The target was a Sel1 repeat family protein from Aestuariivirga.

Target sequence: MKKLFAVIALFLWFQPAAAGELSQGISAYRARNYETAVALIMPLAKRGDPYAAFTLAAMYDNGIGVPRNFDLALTWYKRAGAQGLADGQYMAGRFYGGGRGVKQDIAKALFWLELAAAGGHPLAPLLRDQHYNQLKDKVRQRVMADATEWQAQHPVQLRCNVNRCIYPTWTRRPGWTPFDQQFFYPGYTQQFFYQGYN

Starting nanobody, numbered sequentially along the chain: QVQLVESGGGSAQPGGSLRLSCAVSGSKYPIYALGWFRQAPGKQRELVARIIRSDGSINYADSVKGRFTISRDNGWNTVYLQSNSLKPEDSAVYYCNVGFKWPEYDAYAEYWGQGTQVTVSS

Predicted complex (target, then binder):
């Protein structure tokens, strides 16, 4: 007991100097310390950190650490996407394409998914092409031209990884199955969430 | 083509002041926010100050509250950062940030300046 407390006290005196607020918030989330995770992530997201914005969006999407709210999830995914984060652009496209937290709109979905595909998101090209084929020729040509103009003005392209983002979980959403998760998020499993932090 | 032209960076002594400016041109979409971010060597980019057009609200990083003041012109074409009581910890590349609305797609877009160096001698 006393030797264990002494060892703990020594480690507290020598905390790593390299840990940022974002990585601390993600670590807190993975340790299921959700109040600390929100307290660290939310101010960073409000300050414009795209990875914090994506993580906060995922927390609203999952209903973990905050009450589930798809409108707020979409809002924060879009703010992350606005800074060039392809993962946020992909999720915004998914929300518009599926009518999640917003009225379904395939043209808006196509716009966001084209940005995500151009930014290298691995799931975006298939869904982007499906929505492209759903739209009349004049509409899809306009959407693609507008997405190209947006990308030309916003050349920053960012991607999540497990060290800087928490991903949404689809297994907890009503009406979604493990098959839906595998189709839209290949490799997006609980193992993927834990792999970068084991 | 959106252009962001930053100026006013440079060197200062501790306790000194600098005024950063960022002129925004070439946007066909409504601006929703103007701001300043900074990145010191080995650190993540962080917000310094941001002003939201819809309600005029201003957010400052805790580390600059009371020392830095963000402002803008009436036309929302120029954002300023008055940086007083400068510390060596304020040394960083400072980036102008402009947020646009794209109403057709319920979209936001943010554009970043090239950055201007601020160096406060120790």
């Amino acid at each position: 007991m006393k030797k264990l407390f002494a060892v703990i006290a020594l480690f507290l005196w020598f905390q790593p100097a390299a840990a940022g607020e974002l990585s601390q918030g993600i670590s807190a989330y993975r340790a299921r310390n959700y109040e600390t995770a929100v307290a660290l992530i939310m101010p960073l997201a409000k300050r414009g950190d795209p990875y914090a914005a994506f993580t906060l969006a995922a927390m609203y999407d999952n209903g973990i650490g905050v009450p589930r709210n798809f409108d707020l999830a979409l809002t924060w995914y879009k703010r992350a996407g606005a800074q060039g984060l392809a993962d946020g652009q992909y999720m915004a496209g998914r929300f518009y394409g599926g009518g999640r937290g917003v009225k379904q709109d395939i043209a808006k979905a196509l716009f966001w998914l084209e940005l995500a595909a151009a930014g290298g998101h691995p799931l975006a090209p298939l869904l982007r092409d499906q929505h492209y084929n759903q739209l009349k020729d004049k509409v899809r040509q306009r959407v693609m031209a507008d997405a190209t103009e947006w990308q030309a003005q916003h050349p920053v392209q960012l991607r999540c990884n497990v060290n800087r983002c928490i991903y949404p979980t689809w297994t907890r959403r009503p009406g979604w199955t493990p098959f839906d998760q595998q189709f839209f998020y290949p490799g997006y499993t609980q193992q993927f969430f834990y792999q970068g932090y084991n | 083509q959106v252009q962001l032209v930053e100026s006013g960076g440079g060197s200062a002594q501790p306790g000194g002041s600098l005024r950063l400016s960022c002129a925004v041109s070439g946007s066909k979409y409504p601006i929703y926010a103007l701001g300043w971010f900074r990145q010191a060597p080995g650190k993540q980019r962080e917000l310094v100050a941001r002003i939201i057009r819809s309600d005029g609200s201003i957010n400052y990083a805790d580390s600059v509250k009371g020392r830095f003041t963000i402002s803008r012109d009436n036309g929302w074409n120029t954002v300023y950062l008055q940086s007083n009581s400068l510390k060596p910890e304020d040394s960083a590349v400072y980036y102008c940030n402009v947020g646009f609305k794209w109403p057709e797609y319920d979209a936001y877009a943010e554009y970043w300046g090239q950055g201007t160096q601020v160096t406060v001698s120790s």

All structures and outcomes here were computed rather than measured, with each effect judged by comparing the scores of predicted interfaces.

## Design 1: positions 104, 106 and 110

Three swaps in the binder's CDR3, Glu104 to Trp, Asp106 to Tyr and Glu110 to Tyr, came out behind the starting nanobody in the prediction. Asp106 had formed a salt bridge with target Lys108, a hydrogen bond with Tyr96 and a backbone hydrogen bond with Lys78. Glu110 had rested against target Ala82 and Gln83, while Glu104 had sat near the like charge of target Asp146.

The variant could not be placed reliably. Losing the Asp106 network may have outweighed any relief of repulsion at 104.

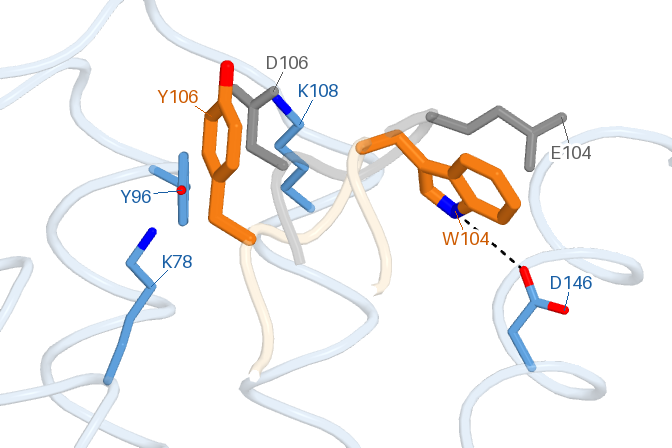
Asp106 to Tyr and Glu104 to Trp, with old side chains in gray, new ones in orange, and target Lys78, Tyr96, Lys108 and Asp146 in blue. Here and below, any dashes link polar atoms that lie close in one sampled model; the discussion ignores those that don't recur across predictions.

## Design 2: positions 105, 106 and 111

With Tyr105 to Asp, Asp106 to Tyr and Tyr111 to Pro, all in CDR3, the design scored below the starting sequence, which remained the incumbent. Tyr105 had lain against target Lys108, Phe111, Val143 and Asp146, hydrogen bonding to that aspartate and making a backbone hydrogen bond with target Trp112. Binder Tyr111 had touched target Gln153 and His154.

No dependable pose emerged. Aspartate at 105 would replace a buried ring with a charge beside another acid, and proline could distort the loop, but neither effect was separated from the loss of Asp106.

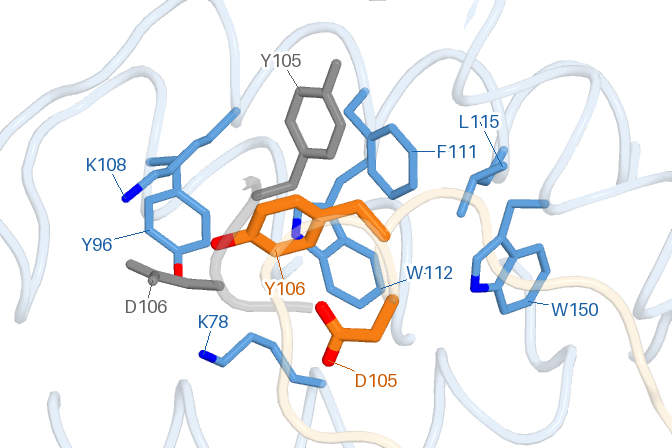
Asp106 to Tyr and Tyr105 to Asp, overlaid on the earlier pose, among target residues including Lys78, Tyr96, Lys108, Phe111 and Trp112.

## Design 3: positions 106, 110 and 111

The CDR3 combination of Asp106 to Leu, Glu110 to Leu and Tyr111 to His was inferior to the incumbent by the score. Its placement was too uncertain to read new contacts. Leucine resembles aspartate in shape but can neither pair with target Lys108 nor accept a hydrogen bond from Tyr96, which plausibly contributed.

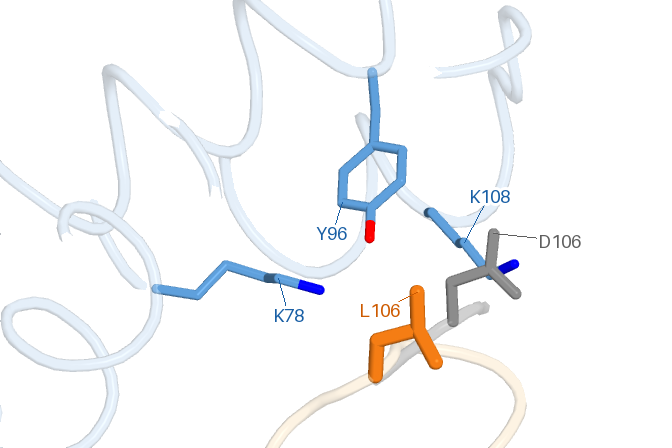
Asp106 to Leu beside target Lys78, Tyr96 and Lys108.

## Design 4: positions 54, 109 and 110

Ser54 to Glu in CDR2, with Ala109 to Ile and Glu110 to Asp in CDR3, came out ahead in the prediction and became the incumbent. Ala109 had reached only target Trp150 and His154, whereas the larger isoleucine also covered Glu149 and Gln153. Residue 110 left target Ala82 and Gln83 for His154, where it made a backbone hydrogen bond. Position 54 had no consistent partner before or after.

As the pose moved, binder Tyr111 traded its contact with target His154 for a hydrogen bond to Glu149, and binder Leu47 and Tyr108 left target Arg47 and Lys78, respectively. A closer fit along this target helix probably helped, although no swap was tested alone.

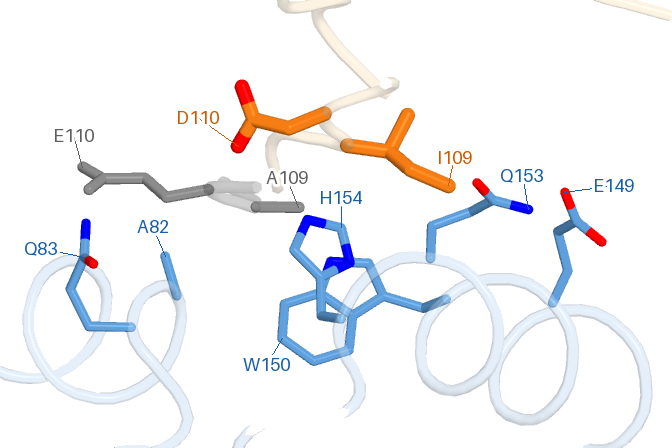
Ala109 to Ile and Glu110 to Asp with target Ala82, Gln83, Glu149, Trp150, Gln153 and His154.

## Design 5: positions 103 and 106

Pairing Pro103 to Val with Asp106 to Tyr in CDR3 gave a design that scored far below the incumbent. It had no trustworthy pose. Pro103 had only grazed target Lys108, though its rigid ring may have shaped the loop. Tyrosine at 106 again put a bulky neutral ring where a small acid had engaged target Tyr96 and Lys108.

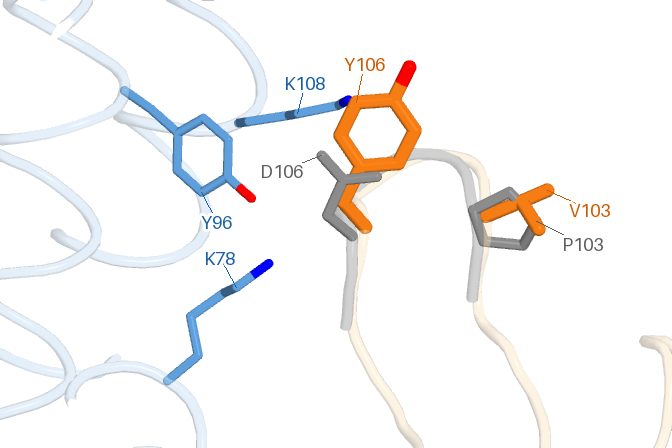
Asp106 to Tyr and Pro103 to Val, overlaid on the earlier pose, near target Lys78, Tyr96 and Lys108.

## Design 6: position 111

A single CDR3 swap, Tyr111 to Lys, came out far behind in the prediction. The tyrosine had hydrogen bonded to target Glu149 and leaned on Gln153. Lysine could in principle pair with that glutamate, yet the complex was no longer predicted with confidence. This suggested that a flexible positive side chain could not replace the flat ring and its well-positioned hydroxyl.

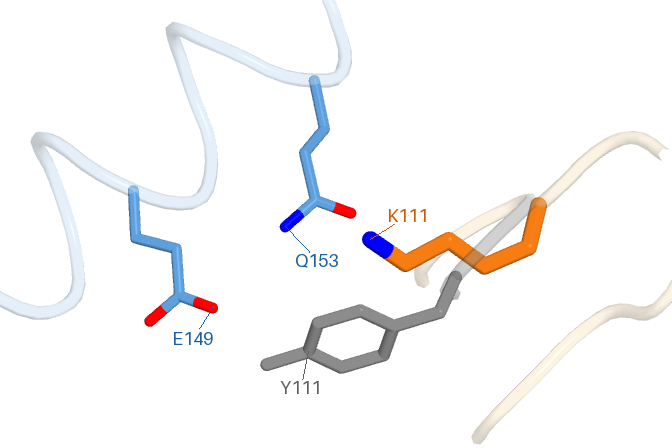
Tyr111 to Lys next to target Glu149 and Gln153.

## Design 7: position 101

Reversing a CDR3 charge with Lys101 to Glu was superior by the score, and the swap was carried forward. The lysine had had no lasting contact, while the glutamate settled against target Lys2 in a salt bridge. The pose adjusted, and binder Glu54 now touched target Lys3. An acid appeared to complement the target's positively charged amino terminus, which a lysine would tend to repel.

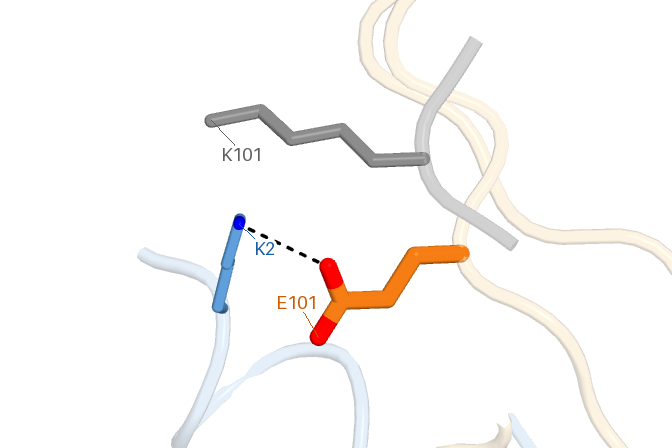
Lys101 to Glu with target Lys2.

## Design 8: positions 54 and 109

Two reversions, Glu54 to Ser in CDR2 and Ile109 to Ala in CDR3, scored far below the incumbent. They removed the acid beside target Lys3 and the branched side chain that had spanned target Glu149, Trp150, Gln153 and His154. Either loss could have mattered, and the resulting pose was too uncertain to interpret.

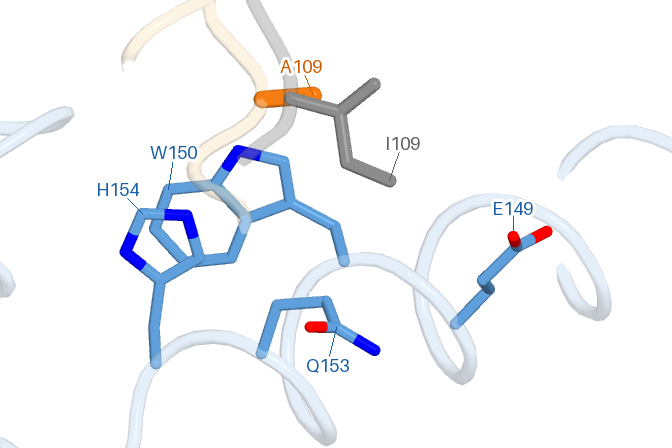
Ile109 to Ala against target Glu149, Trp150, Gln153 and His154.

## Design 9: positions 54, 109 and 110

Glu54 to Ser and Ile109 to Ala, now joined by Asp110 to Glu, were far inferior to the incumbent by the score. In a shifted pose, Ser54 had no regular partner and Ala109 touched only target Trp150. Glu110 kept the backbone hydrogen bond with target His154 but lacked the second hydrogen bond that Asp110 had made there.

Binder Tyr111 also lost its bond to target Glu149, which paired instead with binder Lys28. The new contacts apparently did not compensate for thinner coverage of this helix.

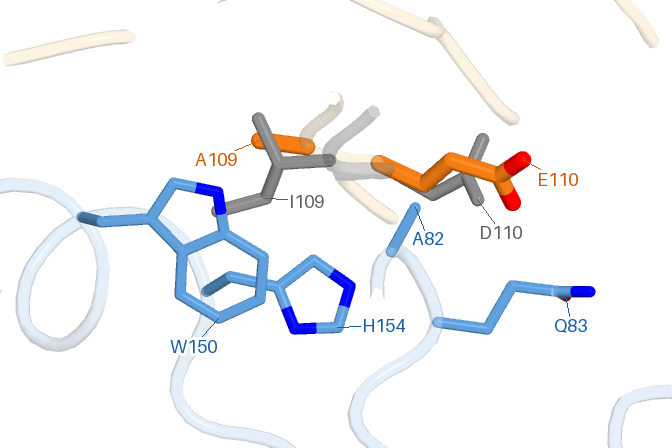
Asp110 to Glu and Ile109 to Ala, with the old binder overlaid on the new pose, near target Ala82, Gln83, Trp150 and His154.

## Design 10: positions 52 and 102

Ile52 to Arg in CDR2 and Trp102 to Leu in CDR3 scored about level with the incumbent and were not adopted. Ile52 had touched target Leu10, while arginine found no stable contact. Trp102 had spread across target Phe111, Asp146 and Trp150, of which leucine retained only Phe111.

The pose shifted, bringing binder Ala107 onto target Phe111 while a few contacts with target Lys3, Lys78 and Lys108 lapsed. The large ring at 102 therefore seemed dispensable in this setting.

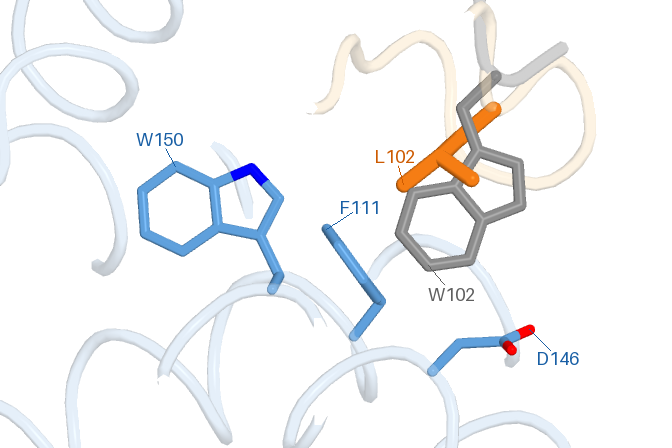
Trp102 to Leu beside target Phe111, Asp146 and Trp150.

## Design 11: positions 106 and 109

Asp106 to Asn and Ile109 to Arg, both in CDR3, put the design far behind in the prediction. No reliable arrangement was found. Asparagine can still hydrogen bond but lacks the charge for a salt bridge with target Lys108. Arginine brought a long charged chain where a compact hydrophobe had fitted against target Trp150 and its neighbours. Either swap could have been responsible.

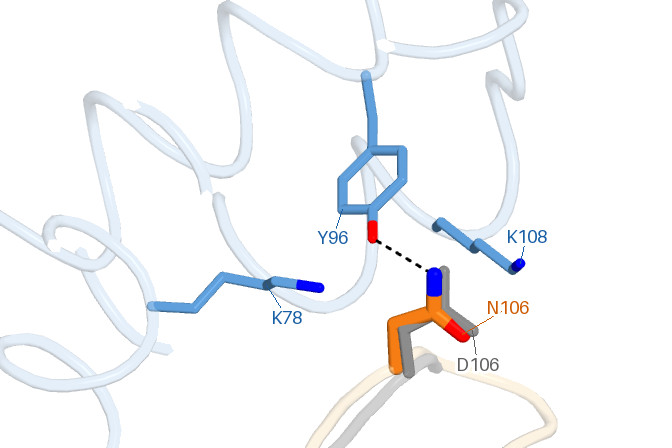
Asp106 to Asn with target Lys78, Tyr96 and Lys108.

## Design 12: positions 52, 99 and 102

Ile52 to Arg and Trp102 to Leu, combined with Gly99 to Val in CDR3, scored above the incumbent, and all three were kept. Arg52 merely brushed target Lys3, and binder Leu102 and Ala107 both lay on target Phe111. Binder Tyr29 gained a hydrogen bond to target Asp146, and Asp106 exchanged its backbone hydrogen bond with target Lys78 for a salt bridge.

Only Val99 distinguished this design from design 10, so it accounted for the gain in this background despite having no persistent target contact. Valine is less flexible than glycine and may have steadied the loop.

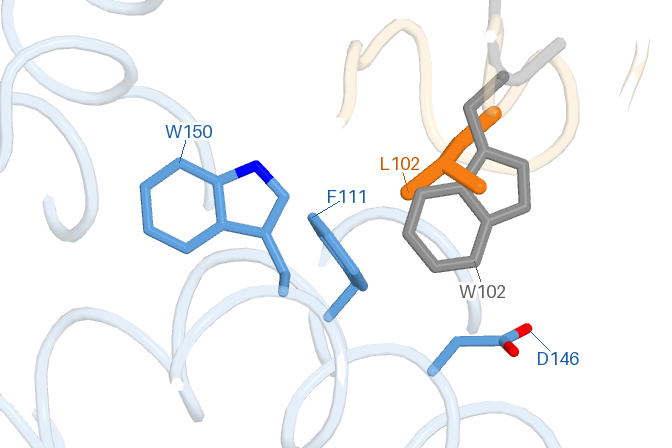
Trp102 to Leu with target Phe111, Asp146 and Trp150.

## Design 13: positions 34 and 100

Leu34 to Met in CDR1 and Phe100 to Met in CDR3 came out ahead in the prediction, giving a new incumbent. Neither position had a consistent target contact before or after. With a change in pose, binder Tyr29 reached target Glu149, while Asp106 lost its close packing with target Tyr96 and Lys108 but kept its polar bonds to them. These contacts did not explain the gain.

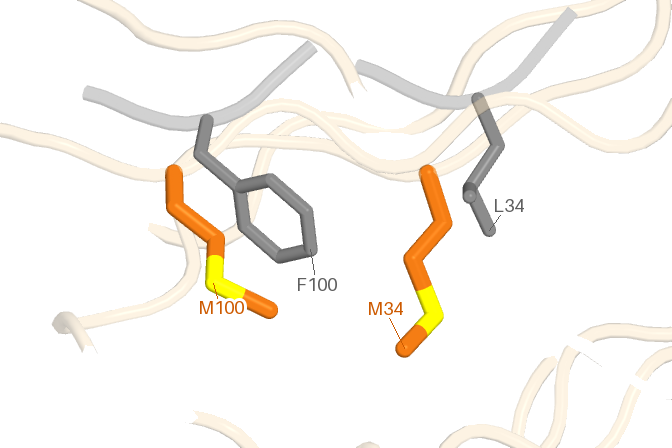
Leu34 to Met and Phe100 to Met, with no target residue near enough to draw.

## Design 14: positions 102, 106 and 111

The CDR3 swaps Leu102 to Ile, Asp106 to Glu and Tyr111 to Trp were far inferior by the score. Ile102 touched target Asp146 as well as Phe111. Glu106 preserved both salt bridges and the bond to target Tyr96, though not the packing against Lys78. Trp111 lay on target Glu149 and Gln153 without tyrosine's hydrogen bond, and binder Ile109 lost contact with Glu149.

A need for the hydroxyl at 111 would agree with design 6, but these modest contact changes only partly explained so large a drop.

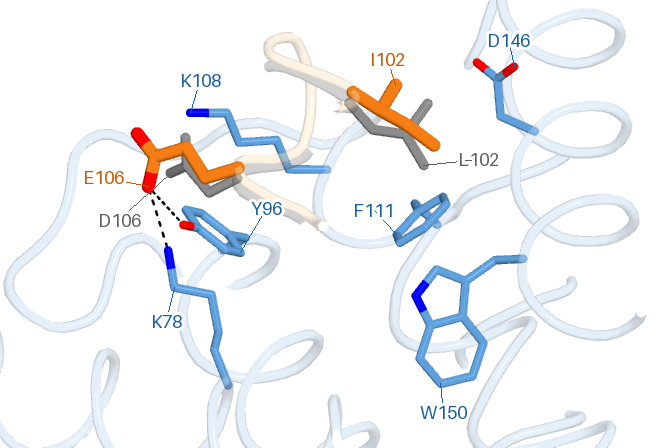
Asp106 to Glu and Leu102 to Ile among target Lys78, Tyr96, Lys108, Phe111, Asp146 and Trp150.

## Design 15: position 104

Shortening a CDR3 acid with Glu104 to Asp left the score essentially unchanged, and the incumbent stood. Glutamate had skimmed target Lys108, and aspartate skimmed both Lys108 and Arg142. At the rim of the interface, the length of the acid seemed to matter little.

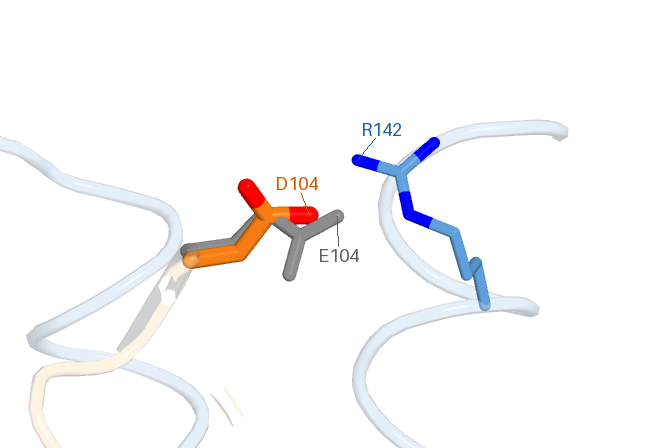
Glu104 to Asp near target Arg142.

## Overall best and what the predictions favored

Design 13 was the overall best, scoring far above the start with a confidently predicted interface. It carried Leu34 to Met, Ile52 to Arg, Ser54 to Glu, Gly99 to Val, Phe100 to Met, Lys101 to Glu, Trp102 to Leu, Ala109 to Ile and Glu110 to Asp.

Final sequence: QVQLVESGGGSAQPGGSLRLSCAVSGSKYPIYAMGWFRQAPGKQRELVARIRREDGSINYADSVKGRFTISRDNGWNTVYLQSNSLKPEDSAVYYCNVVMELPEYDAYIDYWGQGTQVTVSS

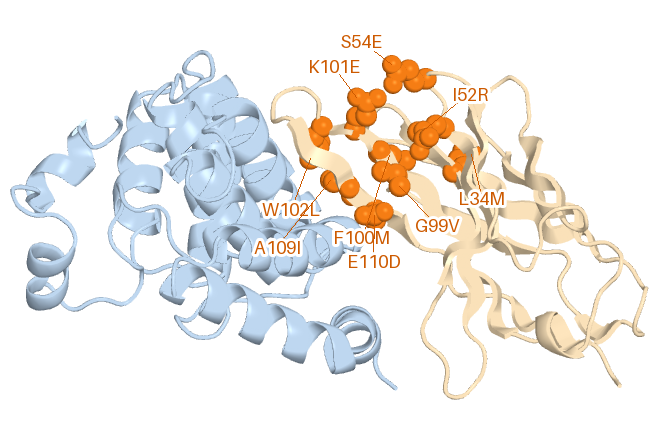
The whole final complex, with the target in pale blue, the binder in pale orange and side chains that differ from the start as orange spheres.

CDR3 carried most of the modelled interface, supported by binder Tyr29 on target Asp146 and Glu149. The predictions favored a short acid at 106, between target Lys78, Tyr96 and Lys108, and hydrophobic cover for target Phe111 from binder Leu102, Tyr105 and Ala107. Along target Glu149 to His154, they favored a branched hydrophobe at 109, aspartate at 110 and tyrosine at 111. Glutamate at 101 and valine at 99 also helped, as did the methionine pair at 34 and 100.

The clearest swap to avoid was Tyr111 to Lys, which scored far lower on its own. Every design that replaced Asp106, Ile109 or Tyr111 came out behind, even with similar side chains. Most of those swaps came in groups, but the predictions favored keeping all three.